The target was a MarR-type helix-turn-helix protein from Bacillales, a member of a family of bacterial transcription regulators. The site lay mainly along an acidic helix near its C-terminus, with a smaller patch earlier in the chain. The binder was a nanobody, numbered here sequentially rather than by an antibody scheme. Every structure and outcome came from computer prediction, and none was confirmed by experiment.

Target sequence: MLNTYIKECLYFTANRLSRVITKMAEDEFAASGLSPTYAYLLMAVYEKEGISQKELGEILHLQPSTVTRLVEKLAVKGLVYNRVEGRMSLIYTTDKGKALEKVIHECWMNLRSRYGAILGHAEGDELSLRLYEVSDQLENKD

Starting nanobody: DVQLQASGGGSVQAGGSLRLSCVASQNISNHWIMGWYRQVPGSQRERVALILYDTKLYAGSVEGRFTISRDNAKNSIYLQMNNLKPEDSAVYYCRAQWSRWYWGQGTQVTVSS

The predicted pose of the binder on its target:
Amino acid sequence: MLNTYIKECLYFTANRLSRVITKMAEDEFAASGLSPTYAYLLMAVYEKEGISQKELGEILHLQPSTVTRLVEKLAVKGLVYNRVEGRMSLIYTTDKGKALEKVIHECWMNLRSRYGAILGHAEGDELSLRLYEVSDQLENKD
Amino acid sequence: DVQLQASGGGSVQAGGSLRLSCVASQNISNHWIMGWYRQVPGSQRERVALILYDTKLYAGSVEGRFTISRDNAKNSIYLQMNNLKPEDSAVYYCRAQWSRWYWGQGTQVTVSS
């Protein structure tokens, strides 16, 4: 009975996987000086300089208040700045923030390679996409 | 906002083939998640295929018969559907994501036995 509860329920298995992958991510992103959460926010800004806080929330799947707090902390660190244009708050990297792009990309590649070497690289990429799609289905199912 | 226009649906005999197309109103890239979903009346939409860069996922019921592909120069994705079965009859929708998900208009596929 316990074996069924542990192994046949997404609550337990997904949360266990989350803890395992988070530890790996923290280890690999340490070289950037940032936790993975802040590094992912910067990765979104690198992709689109002038990304709105609304767009950040949408792509990172974060509440608006969480995005605001994360952006403020990155701004205090001198890594980003915002510009209000009309009704939007647009986020840009500083020179210091842009200087981290190479290290952050390398951290991301190292994380992906690390679990890819264990799971199989194609299997790791397929699992990542499947988890993203499943999360979308469960969040948006009505 | 991105608009998606799906086309290529129609009626076909079982065992036949169709190719669906979906054209985006803006430039898309390999970093966009693109996909096809289908819906039979009274049921929820189900994922048929997804593509992100070179990674593809298929529903088990269509694996080996359907192929998703992407042509970024034409802002398009395609679904090649081979060996069609009556249970493949549905409205097919394309879907795209960069920051949020966008849905296309449906295109009807009807497979007669």
């Amino acid at each position: 009975m316990l074996n069924t509860y542990i192994k046949e329920c997404l609550y337990f298995t997904a949360n266990r996987l989350s803890r395992v992958i988070t530890k790996m991510a923290e280890d690999e992103f340490a070289a950037s000086g940032l936790s993975p959460t802040y590094a992912y926010l910067l990765m979104a800004v690198y992709e689109k300089e002038g990304i709105s806080q609304k767009e950040l929330g949408e792509i990172l799947h974060l509440q608006p208040s969480t995005v605001t707090r994360l952006v403020e902390k990155l701004a205090v660190k001198g890594l980003v700045y915002n510009r209000v244009e009309g009704r939007m708050s647009l986020i840009y990297t500083t020179d210091k923030g842009k200087a981290l792009e190479k290290v952050i990309h390398e951290c991301w590649m190292n994380l992906r390679s690390r679990y890819g070497a264990i799971l199989g690289h194609a299997e790791g990429d397929e699992l990542s996409l499947r988890l993203y799609e499943v999360s979308d289905q469960l969040e948006n199912k009505d | 906002d991105v608009q998606l226009q799906a086309s290529g649906g129609g009626s076909v005999q079982a065992g036949g083939s169709l190719r669906l197309s979906c054209v985006a109103s803006q430039n898309i890239s390999n970093h966009w998640i693109m996909g096809w979903y289908r819906q039979v009346p009274g049921s929820q939409r189900e994922r048929v295929a997804l593509i992100l860069y070179d990674t593809k996922l298929y529903a088990g019921s269509v694996e080996g018969r359907f192929t998703i592909s992407r042509d970024n120069a034409k802002n398009s994705i395609y679904l090649q559907m081979n060996n069609l079965k009556p249970e493949d009859s549905a409205v097919y929708y394309c879907r795209a994501q960069w920051s949020r998900w966008y849905w296309g208009q449906g295109t009807q596929v009807t497979v007669s036995s």

At the outset, the binder's Ile33 in CDR1 lay against target Leu129 and Tyr132. In CDR2, Leu52, Thr55 and Leu57 gathered around the same leucine, while Leu50 touched target Glu133, which also formed a salt bridge with framework Arg47. In CDR3, Arg95 and Trp101 engaged target Asp136, Gln97 hydrogen-bonded to Tyr132, and Trp98 reached the patch around Glu47 and Ile59. This nanobody was the first working design.

Relative to it, L50D+T55R made the predicted interaction much weaker. Binder Leu50 had rested on target Glu133, and Thr55 on Asp125, Glu126 and Leu129, but the variant could not be placed reliably. An aspartate beside Glu133 may have been repelled, although the bulky arginine could also have been responsible.

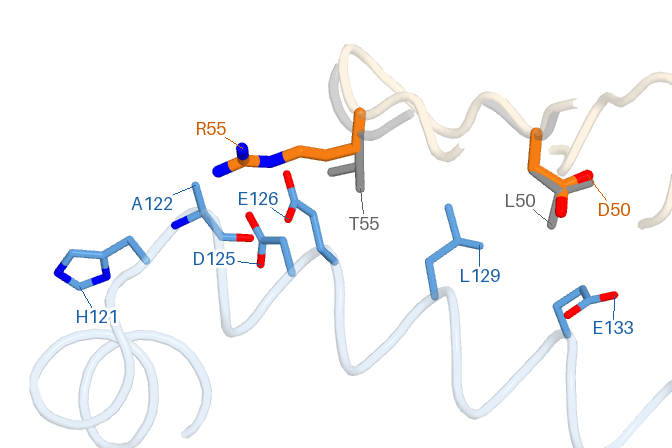
L50D+T55R overlaid on the earlier pose near target Asp125, Glu126, Leu129 and Glu133, with old side chains gray, new ones orange and target residues blue. In every panel, a dashed line is a polar contact in that particular model; the text goes by what most predictions agree on, which may be fewer bonds.

The outcome of L50N+T55F+W101N was a strongly destabilized complex in the prediction. Besides altering the same CDR2 positions, it removed the binder tryptophan that had packed against and hydrogen-bonded to target Asp136. No trustworthy pose emerged, so the loss could not be assigned to any one change.

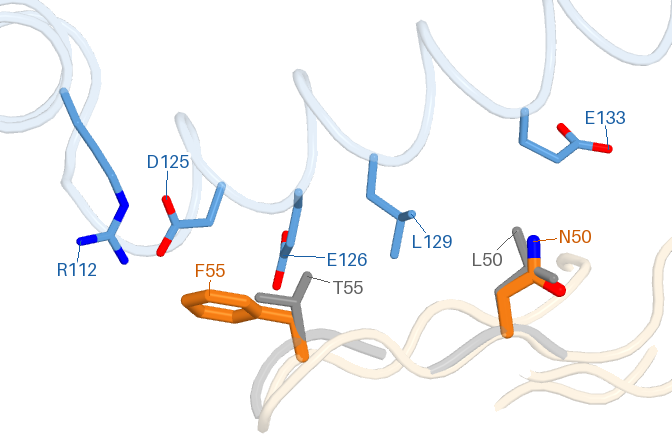
L50N+T55F overlaid on the earlier pose near target Glu126, Leu129 and Glu133.

In a word, the prediction for Q97A was better. Alanine gave up the glutamine's hydrogen bond and packing with target Tyr132, and binder Thr55 lost touch with Leu129. However, binder Tyr37 gained a hydrogen bond to target Glu133, Ser99 met Ile59, and Arg100 formed a salt bridge with Glu58. The smaller side chain may have let CDR3 settle differently. This became the working design.

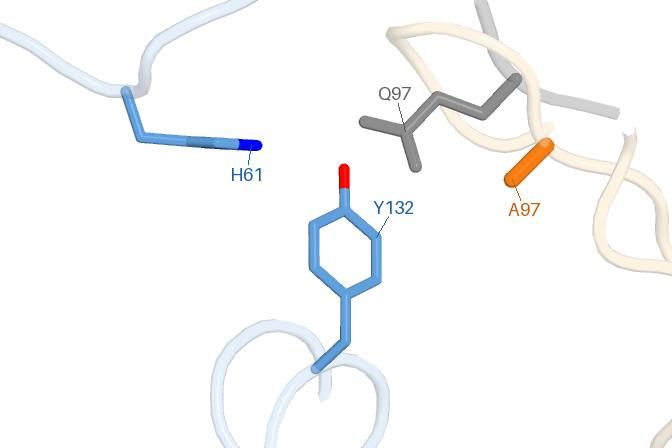
Q97A with target His61 and Tyr132.

Y53R+D54E came out as a computed improvement. Neither CDR2 position touched the target consistently before or after, and the salt bridge from binder Arg100 to target Glu58 disappeared, so the contacts did not explain the gain. Both changes were carried forward.

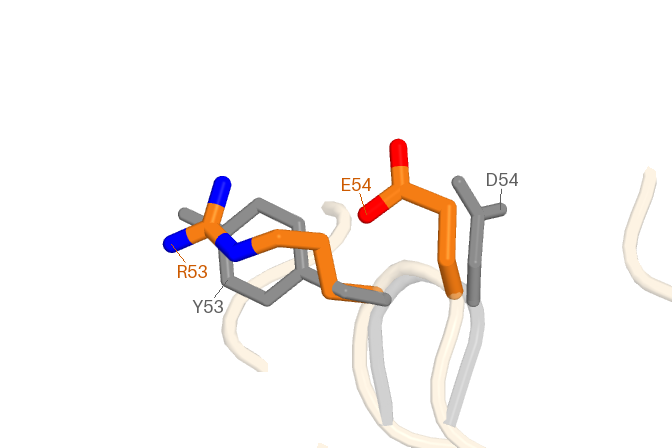
Y53R+D54E, with no target residue close enough to draw.

H31S+M34V+S99L strengthened the predicted association. The two CDR1 positions had no steady contact in either form, while leucine at 99 extended the serine's contact with target Ile59 to include Glu47. Binder Trp98 also gained a hydrogen bond to Glu47, and Arg47 packed against target Glu133. A larger nonpolar side chain plausibly suited Ile59, though its contribution was not isolated. All three changes entered the working design.

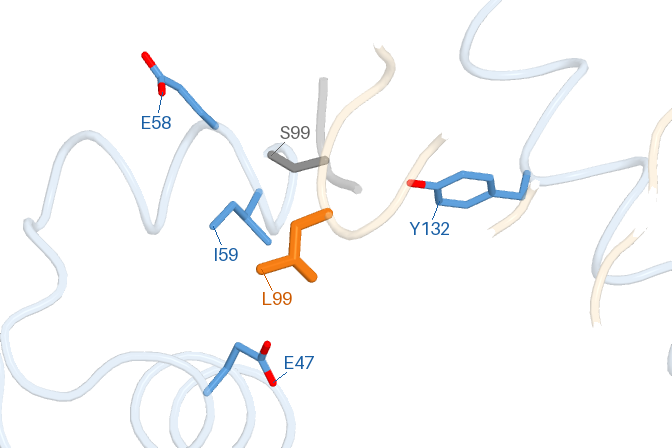
S99L with target Glu47, Glu58, Ile59 and Tyr132.

T55I+R95L+W98E made the nanobody a far poorer predicted binder. Its Thr55 had lain against target Glu126 and Leu129, Arg95 had paired with Asp136, and Trp98 had bonded to Glu47. No dependable pose remained. Removing a positive charge and adding a negative one, each opposite an acidic residue, was a likely cause.

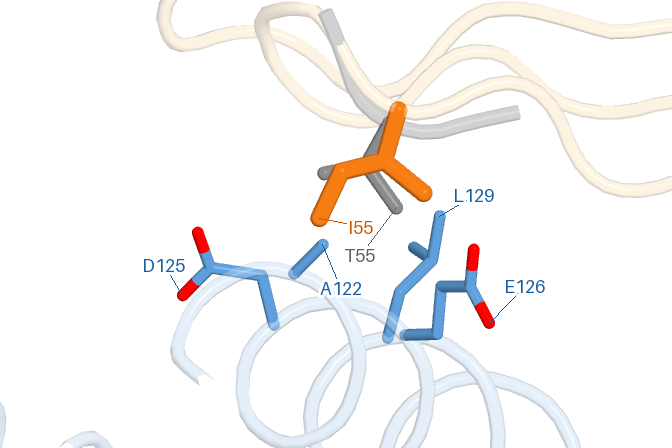
T55I overlaid on the earlier pose near target Asp125, Glu126 and Leu129.

Relative to the working design, L52V+T55I made the modelled interaction much weaker. Both original binder residues had touched target Leu129, and the variant found no convincing placement. Valine and isoleucine branch close to the backbone and may have fitted this loop poorly, even though both are hydrophobic.

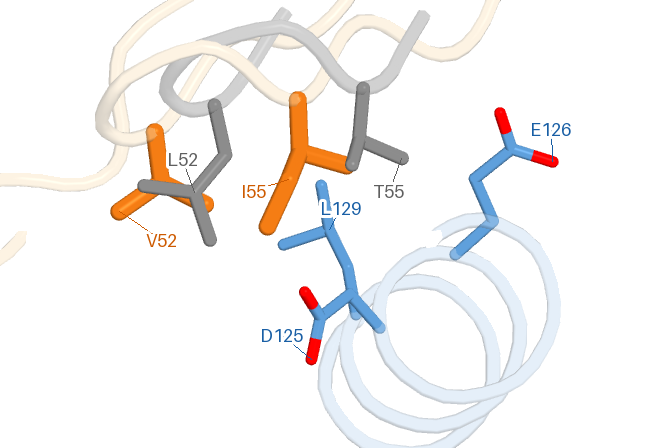
L52V+T55I with target Asp125, Glu126 and Leu129.

W101T was predicted to destabilize the complex severely. The binder's tryptophan had spread across target Tyr132, Glu133 and Asp136, whereas threonine made no lasting contact. Binder Tyr37 also lost its hold on Glu133, and Leu50 its contact with Leu129. This single change suggested that the broad ring both covered the helix and supported neighboring contacts.

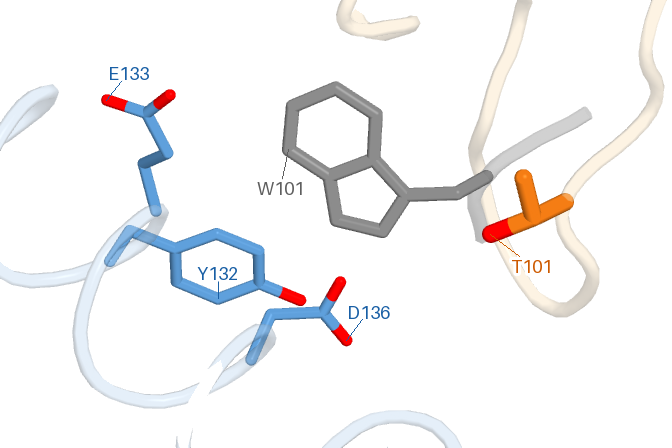
W101T with target Tyr132, Glu133 and Asp136.

For L99R, the one-word forecast was worse. Arginine kept the leucine's contact with target Ile59 and formed a salt bridge with Glu55, but left Glu47 and came near the like-charged Lys48. Binder Trp98 lost its hydrogen bond, and Tyr37 and Arg47 stopped packing on target Glu133. The new ion pair apparently did not repay these costs.

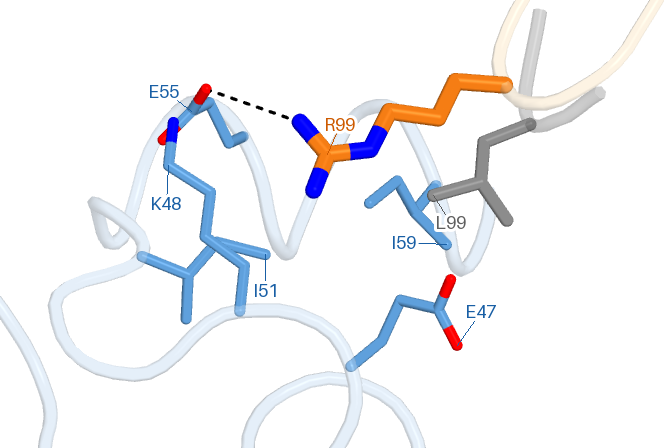
L99R with target Glu47, Lys48, Glu55 and Ile59.

L50A+L57I amounted to a large computed setback. Binder Leu50 had touched target Leu129 and Glu133, but alanine only grazed Leu129. Leu57 had spanned Glu126, Leu129 and Arg130, while isoleucine kept only Glu126. The nanobody shifted, making new contacts toward target Ala122 and Asp125 and pulling its Ile33 off Leu129 and Tyr132. The leucines had probably helped fix its position along the helix.

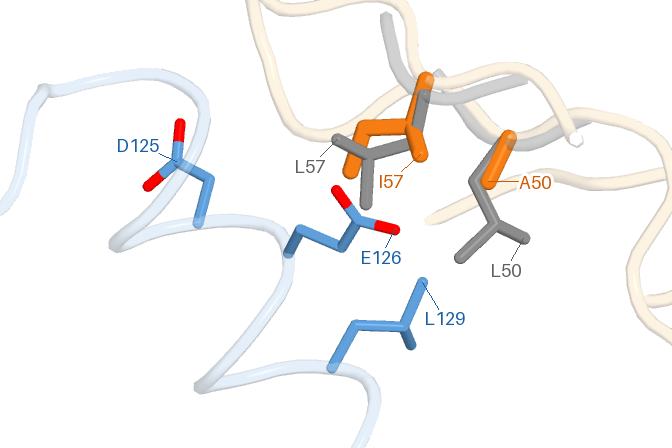
L50A+L57I near target Asp125, Glu126 and Leu129, with the old binder overlaid on the new pose.

I33F+W101H greatly weakened the predicted association, leaving no reliable pose. Binder Ile33 had fitted against target Leu129 and Tyr132, with Trp101 covering Tyr132, Glu133 and Asp136. Phenylalanine may have been too bulky, or histidine too small a substitute for tryptophan.

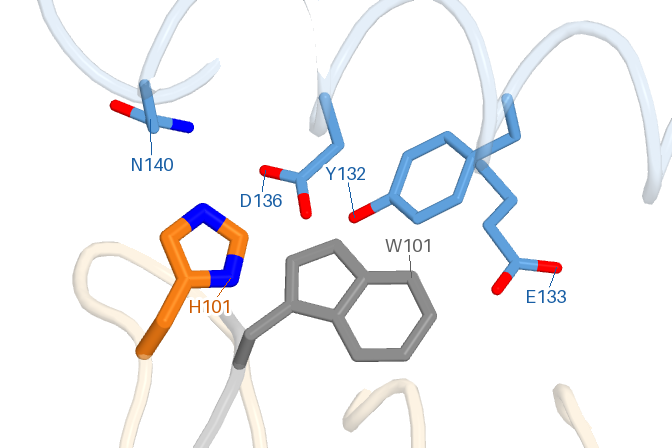
W101H with target Tyr132, Glu133, Asp136 and Asn140.

L52K+L99S gave a much poorer binder in the model. Lysine at 52 packed on target Leu129 as leucine had. Serine at 99 lost Glu47 and only brushed Glu58 and Ile59, although binder Trp98 now met Ile59. The contacts pointed toward position 99 as the source of the loss.

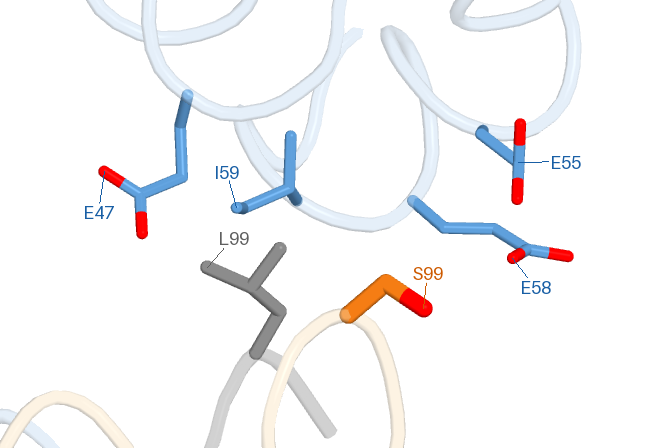
L99S with target Glu47, Glu55, Glu58 and Ile59.

L52K+A97N made the predicted interaction stronger. Lysine again lay against target Leu129, presumably through its hydrocarbon stem, although binder Leu50 lost that contact. Asparagine restored the hydrogen bond and packing with target Tyr132 that alanine had lacked, perhaps fitting more easily than the longer original glutamine. Neither change was tested alone, but lysine was evidently tolerable, which cast further suspicion on the previous design's serine. This became the working design.

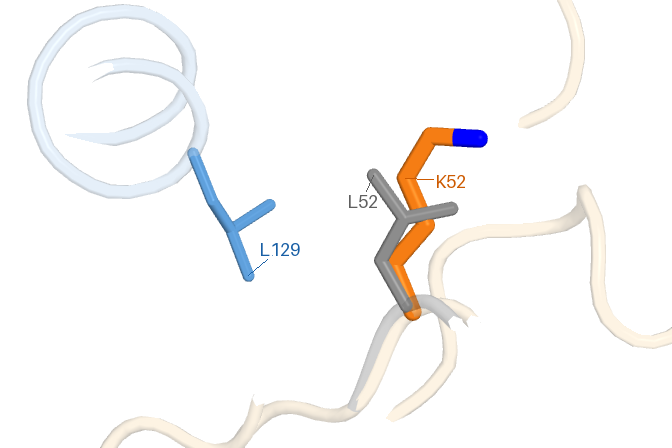
L52K with target Leu129.

The computed outcome of I33F+W98L+L99P was a heavily destabilized complex with no credible pose. These binder positions had supplied packing on target Leu129 and Tyr132, a hydrogen bond to Glu47, and contact with Ile59, respectively. Leucine's side chain could not donate that bond, and proline may have distorted CDR3.

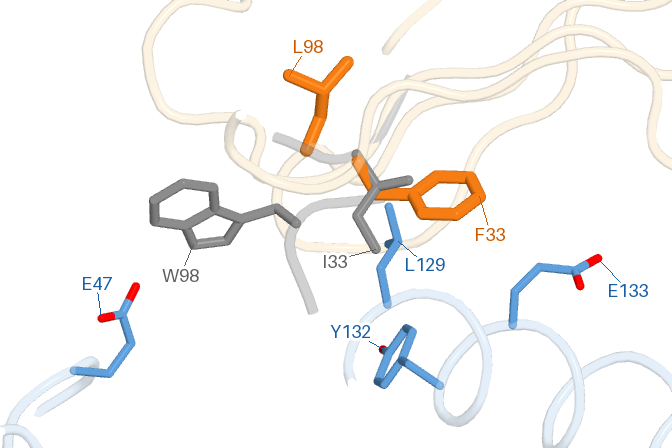
I33F+W98L overlaid on the earlier pose near target Glu47, Leu129 and Tyr132.

Summed up briefly, N30D+N97Q+L99S was predicted to be far worse. Binder position 30 made no steady contact either way, and serine at 99 still touched target Ile59. Glutamine at 97 only skimmed Tyr132 and Asp136, losing the asparagine's hydrogen bond. Despite new contacts from binder Thr55 and Trp98, Trp101 stopped packing on target Tyr132 and Glu133, suggesting a disturbed CDR3.

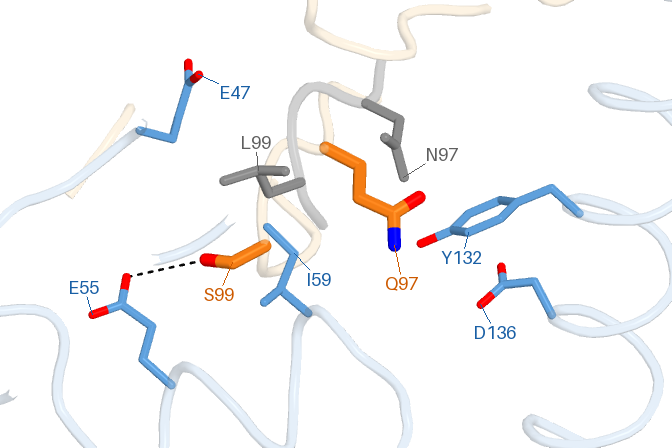
N97Q+L99S with target Glu47, Ile59, Tyr132 and Asp136.

L57Y+R95Y+L99F was a major predicted setback. Aromatic rings replaced the binder leucines lying against target Leu129 and Ile59, as well as the arginine paired with Asp136. The variant could not be positioned with confidence. Crowding or the lost salt bridge could have accounted for this.

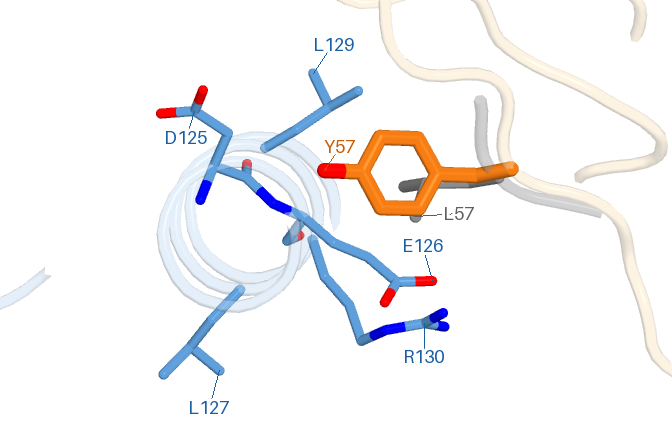
L57Y overlaid on the earlier pose near target Glu126, Leu129 and Arg130.

T55I+L57I weakened the modelled association. Isoleucine at 57 kept the leucine's contacts with target Glu126, Leu129 and Arg130. At 55, isoleucine retained Glu126 but traded the threonine's contact with Leu129 for Ala122 and Asp125, possibly a less useful setting for a nonpolar group. The pose survived here, hinting that the partners of T55I had contributed to the earlier, larger losses.

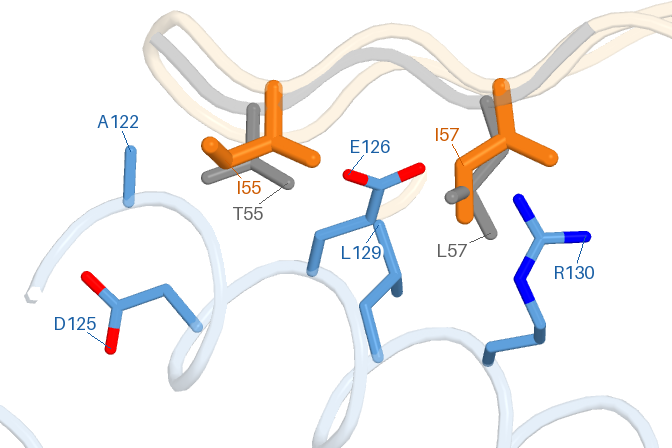
T55I+L57I with target Ala122, Asp125, Glu126, Leu129 and Arg130.

K52L+N97G+L99S made the nanobody a far poorer binder by prediction. Leucine at 52 kept the contact with target Leu129, but glycine abandoned Tyr132 and serine made only glancing contact around Ile59. Binder Trp98 exchanged its hydrogen bond to target Glu47 for packing, while Tyr37 and Trp101 no longer packed on Glu133. A more flexible CDR3 with less side-chain surface was a plausible explanation.

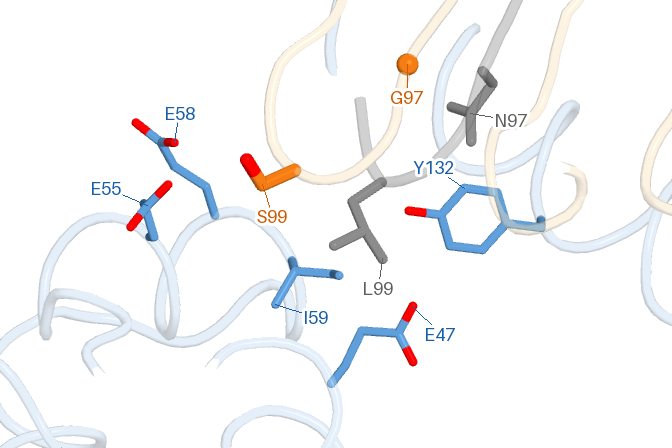
N97G+L99S with target Glu47, Ile59 and Tyr132.

The best design overall was therefore the one reached with L52K+A97N. It differed from the start by H31S+M34V+L52K+Y53R+D54E+Q97N+S99L, had a confidently modelled interface, and was predicted to bind far better.

Final nanobody: DVQLQASGGGSVQAGGSLRLSCVASQNISNSWIVGWYRQVPGSQRERVALIKRETKLYAGSVEGRFTISRDNAKNSIYLQMNNLKPEDSAVYYCRANWLRWYWGQGTQVTVSS

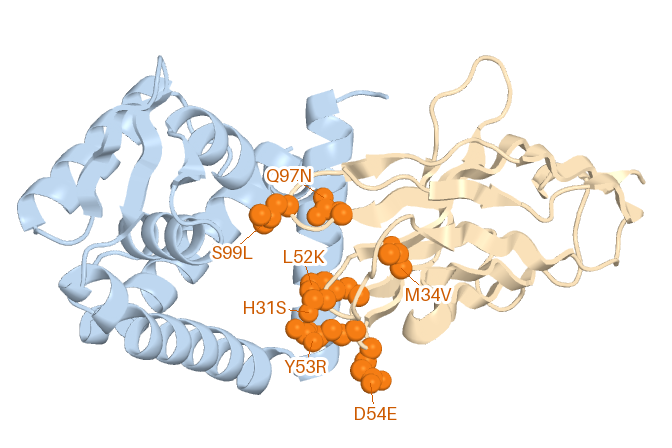
The final complex, with the target pale blue, the binder pale orange and side chains that differ from the start as orange spheres.

The predictions favored a binder that covered target Leu129 and Tyr132 while offering polar partners to Glu133 and Asp136. On the binder, that meant Ile33, leucines at 50 and 57, a compact threonine at 55, and a side chain as long as leucine or lysine at 52. Tyr37 and Arg47 served target Glu133, Arg95 paired with Asp136, and the large ring of Trp101 had the clearest individual support. At 97, alanine outperformed glutamine, and the best design used asparagine to bond with Tyr132. The smaller patch was best met by Trp98 bonding to target Glu47 and Leu99 resting on Ile59.

The predictions argued against shrinking Trp101 or placing arginine at 99. Less certainly, because the changes came in groups, they disfavored returning 99 to serine, replacing Arg95, setting acidic side chains opposite the target's acids, and adding aromatic or beta-branched replacements around target Leu129.